The binder, an antibody Fv, covered a helical face of a HEPN domain-containing protein from an unclassified Bacteroidota bacterium. The surface was rich in acidic side chains, interspersed with arginines and exposed aromatic rings. All structures and binding outcomes here were predicted, with no measured affinities behind them.

Target sequence: MKEVRPQEWIEIAYSRLEDAQFLLVDERVRTGTAQVYFAVYYACRALLEEEDFYFERHASVTGNVGRVTRYRERLDTSFPTAMQYRREQCDYELFAPDPDDADRWCRKAERFIERAETLL

Starting Fv: VH: QVQLQQSGAELVKPGASVKISCKASGYNFTMYSINWVKQRPGKGLEWIGQISSRSGYTNYNGKFKGKATLTADKSSSTAYMQFSSLTSEDSAVYFCARSRALISAYFDYWGQGTTLTVSS VL: DIQMTQTTSSLSASLGDRVSISCRASQDISKYLNWYQQKPDGTVKLLIHYADTLASGVPSRFSGSGFGTDYSLTITNLEQEDIATYFCQQDRSAPFTFGAGTKLEIK

Computed backbone of the complex, before any changes:
């Protein structure tokens, strides 16, 4: 079984965040938004695995962070599921989000990942 | 212990080029960005630009485009800033500073500074 | 470009005092505001990021506050080692700009 430590998931989260930043600067808002979602997803995976919770499906990863009390008290645990919805909209729609919204989500994602790292 | 060690003071003539180094230690160089900041007496601090140590992506203050070139060498954990066509206005102390990501530009560790004097 | 203004260029206070240093942005920066300390020997360190988050290793007598365009750094129980110049900086959008600095002296 592949073993990835929670801090290694955080490093992957930051790598995805950098990809999002590149794409948003290049005005590729749909793809950039998807990378913001993945950055948040990997931070959620780090948080859950720190508490010995393992999920195979993305929705279970993003949806269960708020069930851990200390995460719910210290993070915006509704943000991961919001980003999952926004990524799904980008995947199934020809419509791209407003660039200002995507920038704001990227900023929220960065702060979310920073706070998640402090909880590991 | 995170440390950014800069190359020594430079005295150069107008029109010359100079390359200032910033050697990183105590952390994973490829997971952060290096930023460069100019300080002239009485002029405060000016952000020159940043380079991602992971991808080599750069972002410049438009004031310094064409003047400064940022590079990074993963194998030596060293970032470089090269100036061309130096004038007396380039005389300053130059700092390198680390940030976690590109759009989050708060600088948690700074180099000691490199004094550049451009004199005829 | 977002302009950062520190209207007080220098400030004198006594040991043990409480002081506040103000910083204003030319537009809403949504708490993307950082504070740095530059000692007389030129060394620079981060004190506060995201308006009010204390950086690692910084004493709790430093605190930050603000929102929108108006921010402040507060130092309580001033100590001799607090002699420094204090800069604000926004990281809401590039180019990331700094205030002109506020020099703190202790009488």
């Amino acid at each position: 079984m592949k073993e990835v430590r929670p801090q290694e998931w955080i490093e992957i989260a930051y790598s995805r965040l950098e990809d999002a930043q590149f794409l948003l600067v290049d005005e590729r808002v749909r793809t950039g938004t998807a990378q913001v979602y993945f950055a948040v997803y990997y931070a959620c995976r780090a948080l859950l695995e720190e508490e010995d919770f393992y999920f195979e499906r993305h929705a279970s990863v993003t949806g269960n962070v708020g069930r851990v009390t200390r995460y719910r008290e210290r993070l915006d645990t509704s943000f991961p599921t919001a980003m999952q919805y926004r990524r799904e909209q980008c995947d199934y729609e020809l419509f791209a989000p407003d660039p200002d919204d995507a920038d704001r989500w990227c900023r929220k994602a960065e702060r979310f990942i920073e706070r998640a790292e402090t909880l590991l | 212990q995170v440390q950014l060690q800069q190359s020594g003071a430079e005295l150069v003539k107008p029109g010359a080029s100079v390359k200032i180094s910033c050697k990183a230690s105590g952390y994973n160089f490829t997971m952060y960005s290096i930023n460069w900041v100019k300080q002239r007496p009485g002029k405060g601090l000016e952000w020159i630009g940043q380079i991602s140590s992971r991808s080599g992506y750069t972002n410049y203050n438009g004031k310094f485009k064409g003047k400064a070139t940022l590079t990074a060498d993963k194998s030596s954990s060293t970032a470089y800033m090269q100036f061309s066509s130096l004038t007396s206005e380039d005389s300053a102390v130059y700092f390198c500073a680390r940030s976690r990501a590109l759009i989050s530009a708060y600088f948690d560790y700074w180099g000691q500074g490199t004094t550049l004097t451009v004199s005829s | 470009d977002i302009q950062m203004t520190q209207t007080t260029s220098s400030l004198s206070a006594s040991l043990g005092d409480r002081v506040s240093i103000s910083c204003r942005a030319s537009q809403d920066i949504s708490k993307y505001l950082n504070w740095y300390q530059q000692k007389p020997d030129g060394t620079v360190k981060l004190l506060i990021h995201y308006a009010d988050t204390l950086a690692s290793g910084v004493p709790s007598r430093f605190s930050g506050s603000g929102f929108g365009t108006d921010y402040s750094l507060t130092i309580t129980n001033l100590e001799q080692e607090d002699i420094a110049t204090y800069f604000c900086q926004q990281d809401r959008s590039a180019p990331f700009t700094f205030g002109a600095g506020t020099k703190l002296e202790i009488k």

Numbering ran sequentially along each chain rather than by an antibody scheme. Binder residues are marked heavy or light, and unmarked residues are the target's.

The first design combined heavy p.Ile103Tyr with light p.Tyr32Ile/p.Asp91Asn. All three original residues contacted Arg107, and heavy Ile103, in CDR-H3, also lay against Gln21. In silico, the design was about level with the starting Fv, which remained the current lead. Heavy Tyr103 reached Val25, and both backbone hydrogen bonds to Arg107 survived, plausibly because they needed no particular side chain.

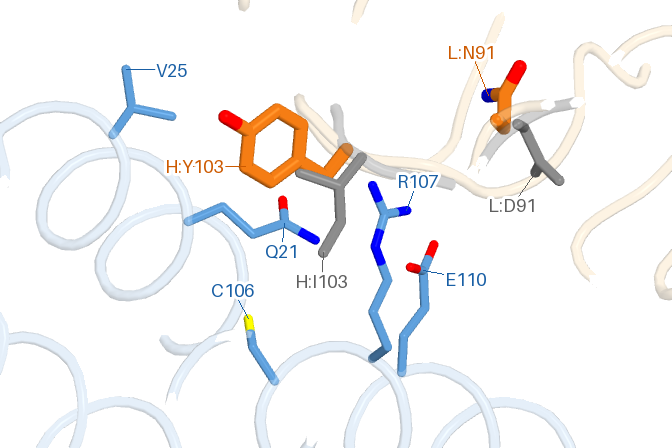
Heavy p.Ile103Tyr and light p.Asp91Asn near Gln21, Val25 and Arg107, with old side chains gray, new ones orange and target residues blue. The close-ups each come from a single predicted structure, whose polar contacts are dashed; the description keeps to bonds found in a majority of the models.

Next came heavy p.Tyr57Phe with light p.Tyr50Glu/p.Arg92Tyr. Heavy Tyr57 had rested on Phe22 and light Tyr50 on Arg111, while light Arg92 formed a salt bridge with Asp103. The design underperformed badly in silico and could not be placed reliably on the target. Losing the salt bridge may have contributed, but no change was isolated.

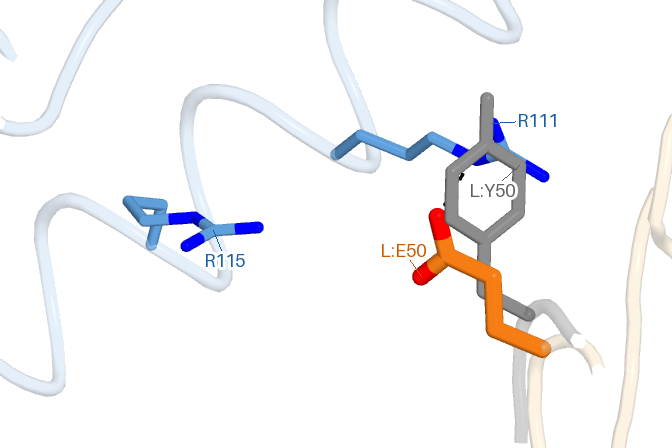
Light p.Tyr50Glu beside Arg111 and Arg115.

Heavy p.Ile103Leu/p.Ser104Asp and light p.Ser93Ala altered the isoleucine against Gln21 and Arg107, a serine hydrogen-bonded to Glu110, and another that grazed Arg107. This combination underperformed the current lead by a wide margin, with no dependable binding mode. An aspartate facing Glu110 probably replaced a hydrogen bond with charge repulsion.

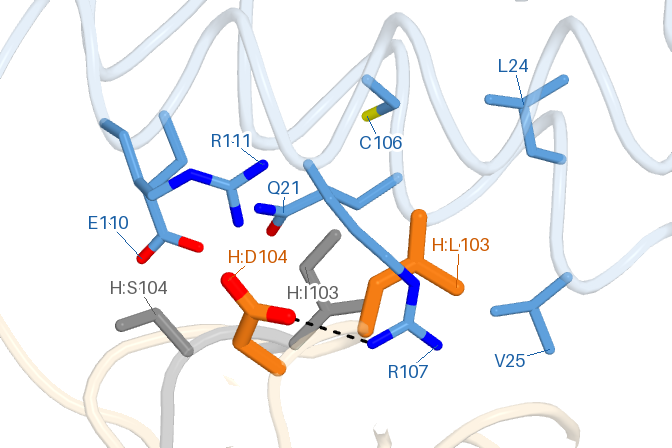
Heavy p.Ile103Leu/p.Ser104Asp among Gln21, Arg107 and Glu110.

In heavy p.Arg100Met/p.Tyr106His with light p.Tyr32Glu, the arginine had packed on Tyr14 and paired with Glu117. Heavy Tyr106 had hydrogen-bonded to Glu114, and light Tyr32 had leaned on Arg107. The design fell far short in silico, and its placement was uncertain. Removing a positive charge while adding a negative one likely suited this acidic face poorly.

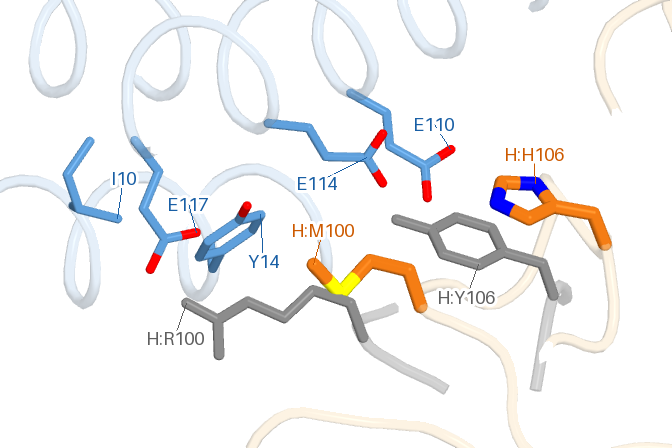
Heavy p.Arg100Met/p.Tyr106His near Tyr14, Glu114 and Glu117.

Heavy p.Arg100Ser/p.Ile103Ser shortened two CDR-H3 side chains, one contacting Tyr14 and Glu117, the other Gln21 and Arg107. The pair underperformed severely, yielding no trustworthy complex. Serine presumably could supply neither the arginine's reach and charge nor the isoleucine's nonpolar surface.

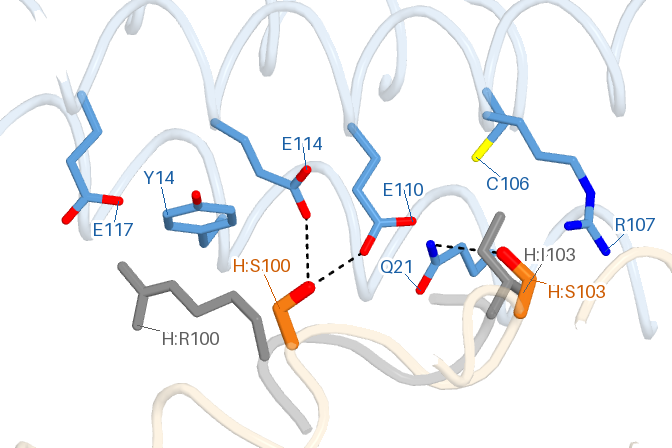
Heavy p.Arg100Ser/p.Ile103Ser with Tyr14, Gln21, Arg107 and Glu117.

The following design carried heavy p.Tyr57Asn/p.Ala101Phe and light p.Arg92Lys. Heavy Tyr57 had covered Phe22, heavy Ala101 had only brushed Gln21 and Glu110, and light Arg92 had paired with Asp103. It outperformed the starting Fv in silico and became the current lead. Heavy Phe101 now packed against Tyr14, Leu17, Glu110 and Glu114. Heavy Asn57 still met Phe22, while light Lys92 lost the salt bridge but kept a backbone bond to Arg107. Filling the space between the helices seemed the likeliest benefit, although the changes were not tested separately.

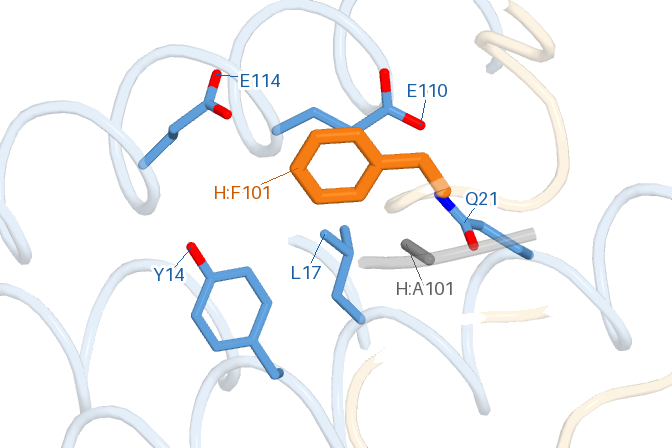
Heavy p.Ala101Phe among Tyr14, Leu17, Glu110 and Glu114.

Heavy p.Ser52Lys/p.Phe101Trp with light p.Lys92Arg replaced a serine touching Glu18 and Phe22, the phenylalanine by Tyr14 and Leu17, and the lysine by Arg107. In silico, it underperformed the current lead by far, with no well-defined pose. Light Arg92 had been tolerated before, so crowding by the larger heavy-chain residues was the more likely cause.

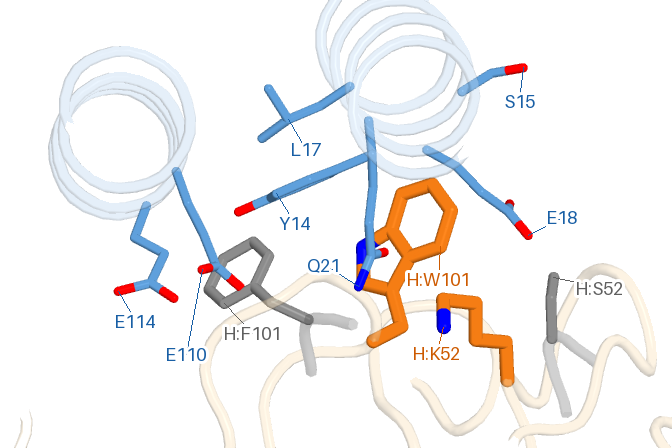
Heavy p.Ser52Lys/p.Phe101Trp near Tyr14, Leu17 and Glu18.

Heavy p.Arg54Tyr/p.Ser55Thr/p.Phe101Leu/p.Ile103Leu spanned two loops. In CDR-H2, the arginine had salt-bridged Glu18 and the serine had hydrogen-bonded to it. In CDR-H3, the phenylalanine had reached from Tyr14 to Glu114, and the isoleucine had touched Gln21, Cys106 and Arg107. The design underperformed in silico. Both bonds to Glu18 vanished, heavy Leu101 missed Glu114, and heavy Leu103 left Arg107 for Phe22. Weaker polar anchoring and looser packing probably both mattered.

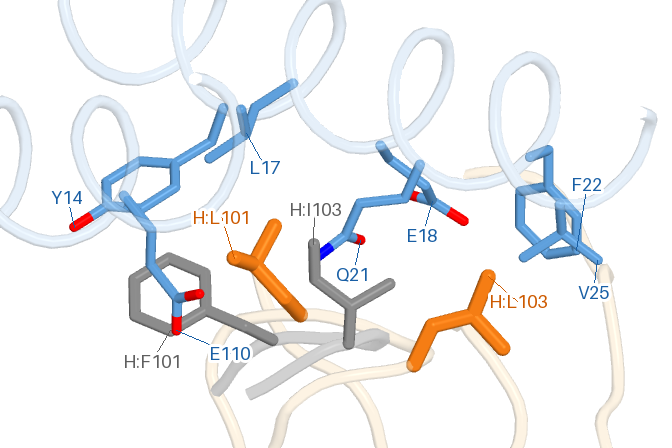
Heavy p.Phe101Leu/p.Ile103Leu with Tyr14, Leu17, Gln21 and Phe22.

Heavy p.Arg54Asn/p.Phe101Ser/p.Leu102Gln was paired with light p.Tyr32Glu. The original residues had contacted, respectively, Glu18, the Tyr14 and Leu17 patch, Gln21 and Phe22, and Arg107. Computed performance dropped far below the current lead, and no convincing complex emerged. The design had given up both a salt bridge and much nonpolar surface, which could explain the result.

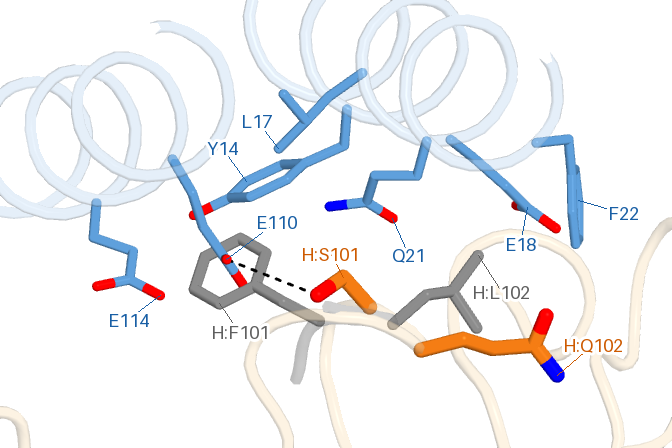
Heavy p.Phe101Ser/p.Leu102Gln near Tyr14, Leu17, Gln21 and Phe22.

Heavy p.Ser52Gly/p.Asn57Tyr concerned CDR-H2 alone, where the serine had hydrogen-bonded to Glu18 and both residues had touched Phe22. Outperforming the current lead in silico, this design took its place. Heavy Gly52 made little contact, but the restored heavy Tyr57 spread over Glu18, Asp19 and Phe22 and hydrogen-bonded to Asp19. Its ring and hydroxyl may have outweighed the lost serine bond, perhaps using room left by glycine.

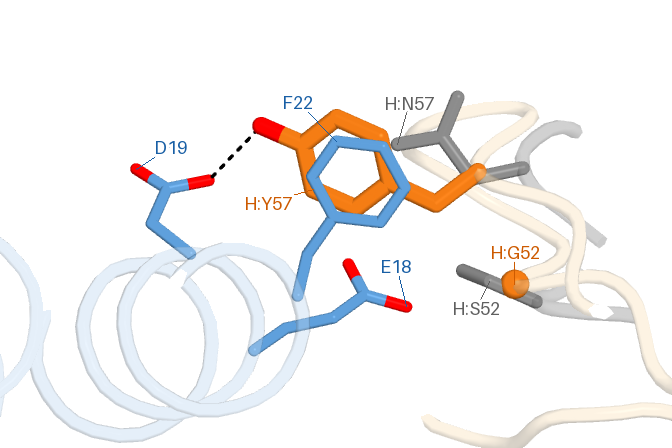
Heavy p.Ser52Gly/p.Asn57Tyr beside Glu18, Asp19 and Phe22.

Heavy p.Tyr57Lys/p.Phe101His/p.Ile103Asp and light p.Asp91Gln followed. The heavy-chain residues had packed around Phe22, Tyr14 and Gln21, respectively, and light Asp91 had bonded to Arg107 through its backbone. This set underperformed drastically and left the binding mode unresolved. Polar or charged groups probably made poor substitutes at so many packing positions at once.

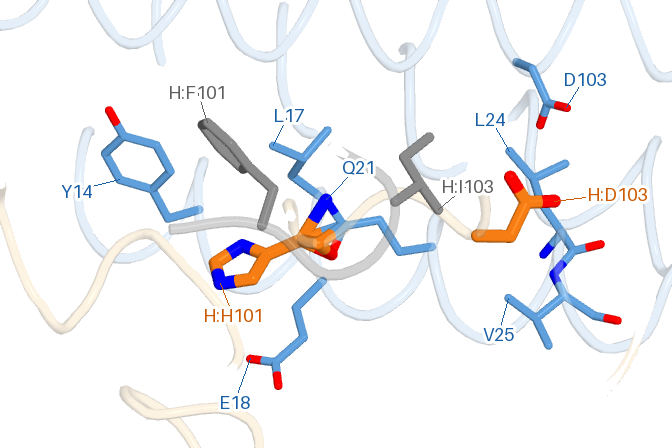
Heavy p.Phe101His/p.Ile103Asp near Tyr14, Leu17, Gln21 and Asp103.

Another design joined heavy p.Gly52Ser/p.Leu102Phe to light p.Asp52Ser/p.Lys92Arg. Heavy Gly52 had skimmed Glu18, and heavy Leu102 had packed on Glu18, Gln21 and Phe22. Light Asp52 had no persistent contact, and light Lys92 had a backbone bond to Arg107. The design outperformed the current lead in silico and was carried forward.

Heavy Ser52 regained its hydrogen bond to Glu18, heavy Phe102 lay against Gln21 and Phe22, and heavy Tyr57 moved its hydrogen bond from Asp19 to Asp26. Light Arg92 bridged Asp100 and Asp103, despite the like charge of nearby Arg107. Better charge pairing and aromatic packing were both plausible contributors. Light Ser52 stayed clear of the target, so contacts revealed no role for it.

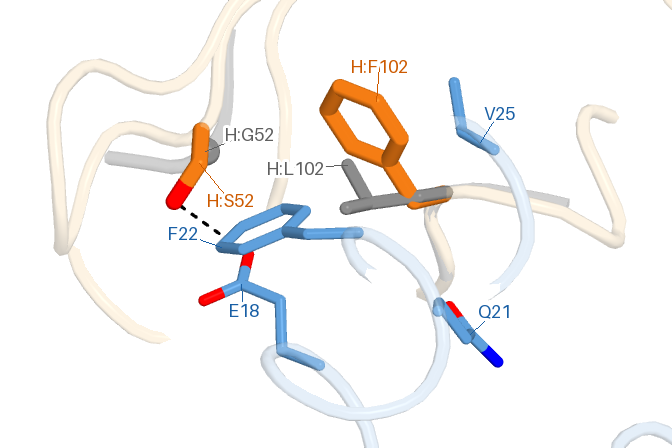
Heavy p.Gly52Ser/p.Leu102Phe with Glu18, Gln21 and Phe22.

Heavy p.Arg54Thr/p.Phe101Pro and light p.Tyr50Asn replaced an arginine paired with Glu18 and Asp19, the ring against Tyr14 and Leu17, and a tyrosine at the fringe of Arg111. The result underperformed greatly in silico, without a credible pose. Threonine could not form salt bridges, and proline may have distorted CDR-H3.

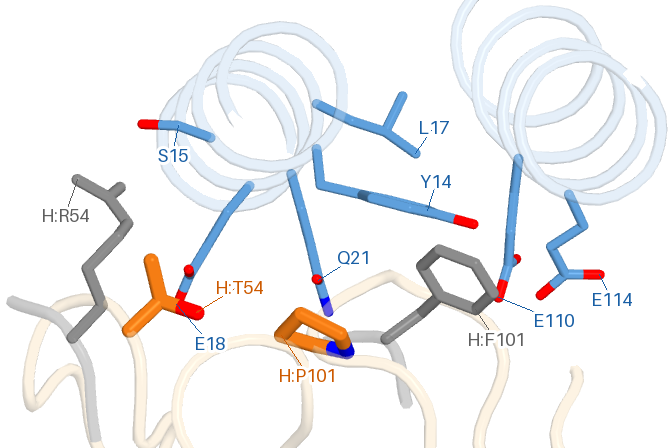
Heavy p.Arg54Thr/p.Phe101Pro near Tyr14, Leu17 and Glu18.

In heavy p.Arg54Thr/p.Tyr57Leu/p.Ser104Leu, the arginine had engaged Glu18 and Asp19, the tyrosine Phe22, Val25 and Asp26, and the serine Arg107 and Glu110. This design underperformed by a large margin and could not be positioned with confidence. Each change removed a side chain that had made polar bonds, a likely combined cost.

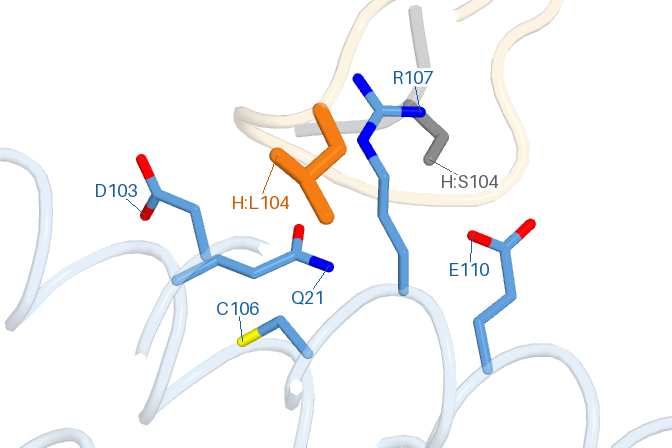
Heavy p.Ser104Leu beside Arg107 and Glu110.

Heavy p.Tyr57Asn/p.Arg100Glu/p.Phe101Leu/p.Phe102Tyr altered the tyrosine bonded to Asp26, the arginine paired with Glu117, and the rings against Leu17 and Phe22. In silico, it underperformed the current lead steeply, with no reliable arrangement. Heavy Asn57 had been accommodated earlier, whereas a glutamate facing Glu117 was an evident candidate for repulsion.

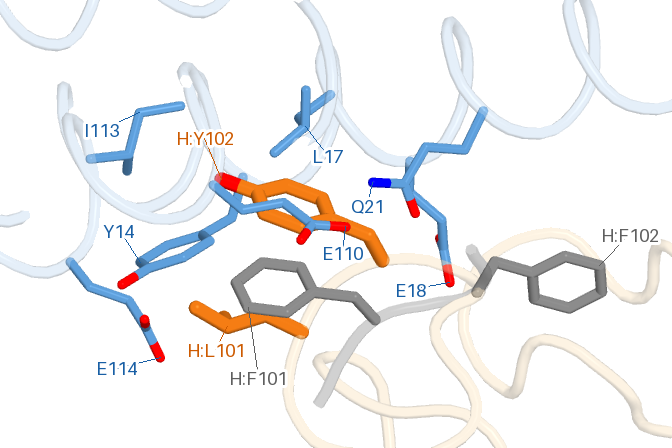
Heavy p.Phe101Leu/p.Phe102Tyr, overlaid on the current lead's pose, near Tyr14, Leu17 and Gln21.

The best design overall came from heavy p.Gly52Ser/p.Leu102Phe with light p.Asp52Ser/p.Lys92Arg. It far outperformed the starting Fv in silico and had a confidently predicted interface. After the reversions, its net changes were just heavy p.Ala101Phe/p.Leu102Phe and light p.Asp52Ser.

Final Fv: VH: QVQLQQSGAELVKPGASVKISCKASGYNFTMYSINWVKQRPGKGLEWIGQISSRSGYTNYNGKFKGKATLTADKSSSTAYMQFSSLTSEDSAVYFCARSRFFISAYFDYWGQGTTLTVSS VL: DIQMTQTTSSLSASLGDRVSISCRASQDISKYLNWYQQKPDGTVKLLIHYASTLASGVPSRFSGSGFGTDYSLTITNLEQEDIATYFCQQDRSAPFTFGAGTKLEIK

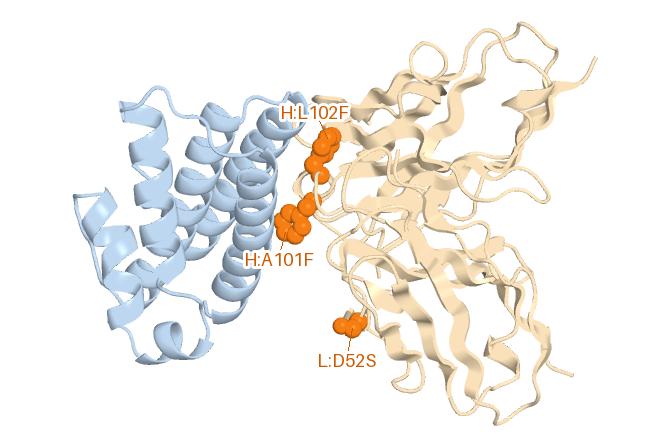
The final complex, with the target pale blue, the binder pale orange and side chains that differ from the start as orange spheres.

The predictions favored a nonpolar CDR-H3 center, with heavy Phe101 against Tyr14 and Leu17, heavy Phe102 against Gln21 and Phe22, and heavy Ile103 against Gln21, Leu24 and Arg107. Around it, they favored arginines facing acidic residues: heavy Arg54 at Glu18 and Asp19, heavy Arg100 at Glu117, and light Arg92 at Asp100 and Asp103. Small hydrogen-bonding side chains suited heavy positions 52 and 104, and tyrosine at heavy 57 offered both a ring for Phe22 and a hydroxyl for Asp26.

The predictions disfavored designs that removed heavy Arg54 or heavy Arg100, put acidic residues in CDR-H3, enlarged heavy Ser52 or heavy Ser104, or replaced heavy Phe101. Because every design combined changes, these preferences remained inferences about individual positions.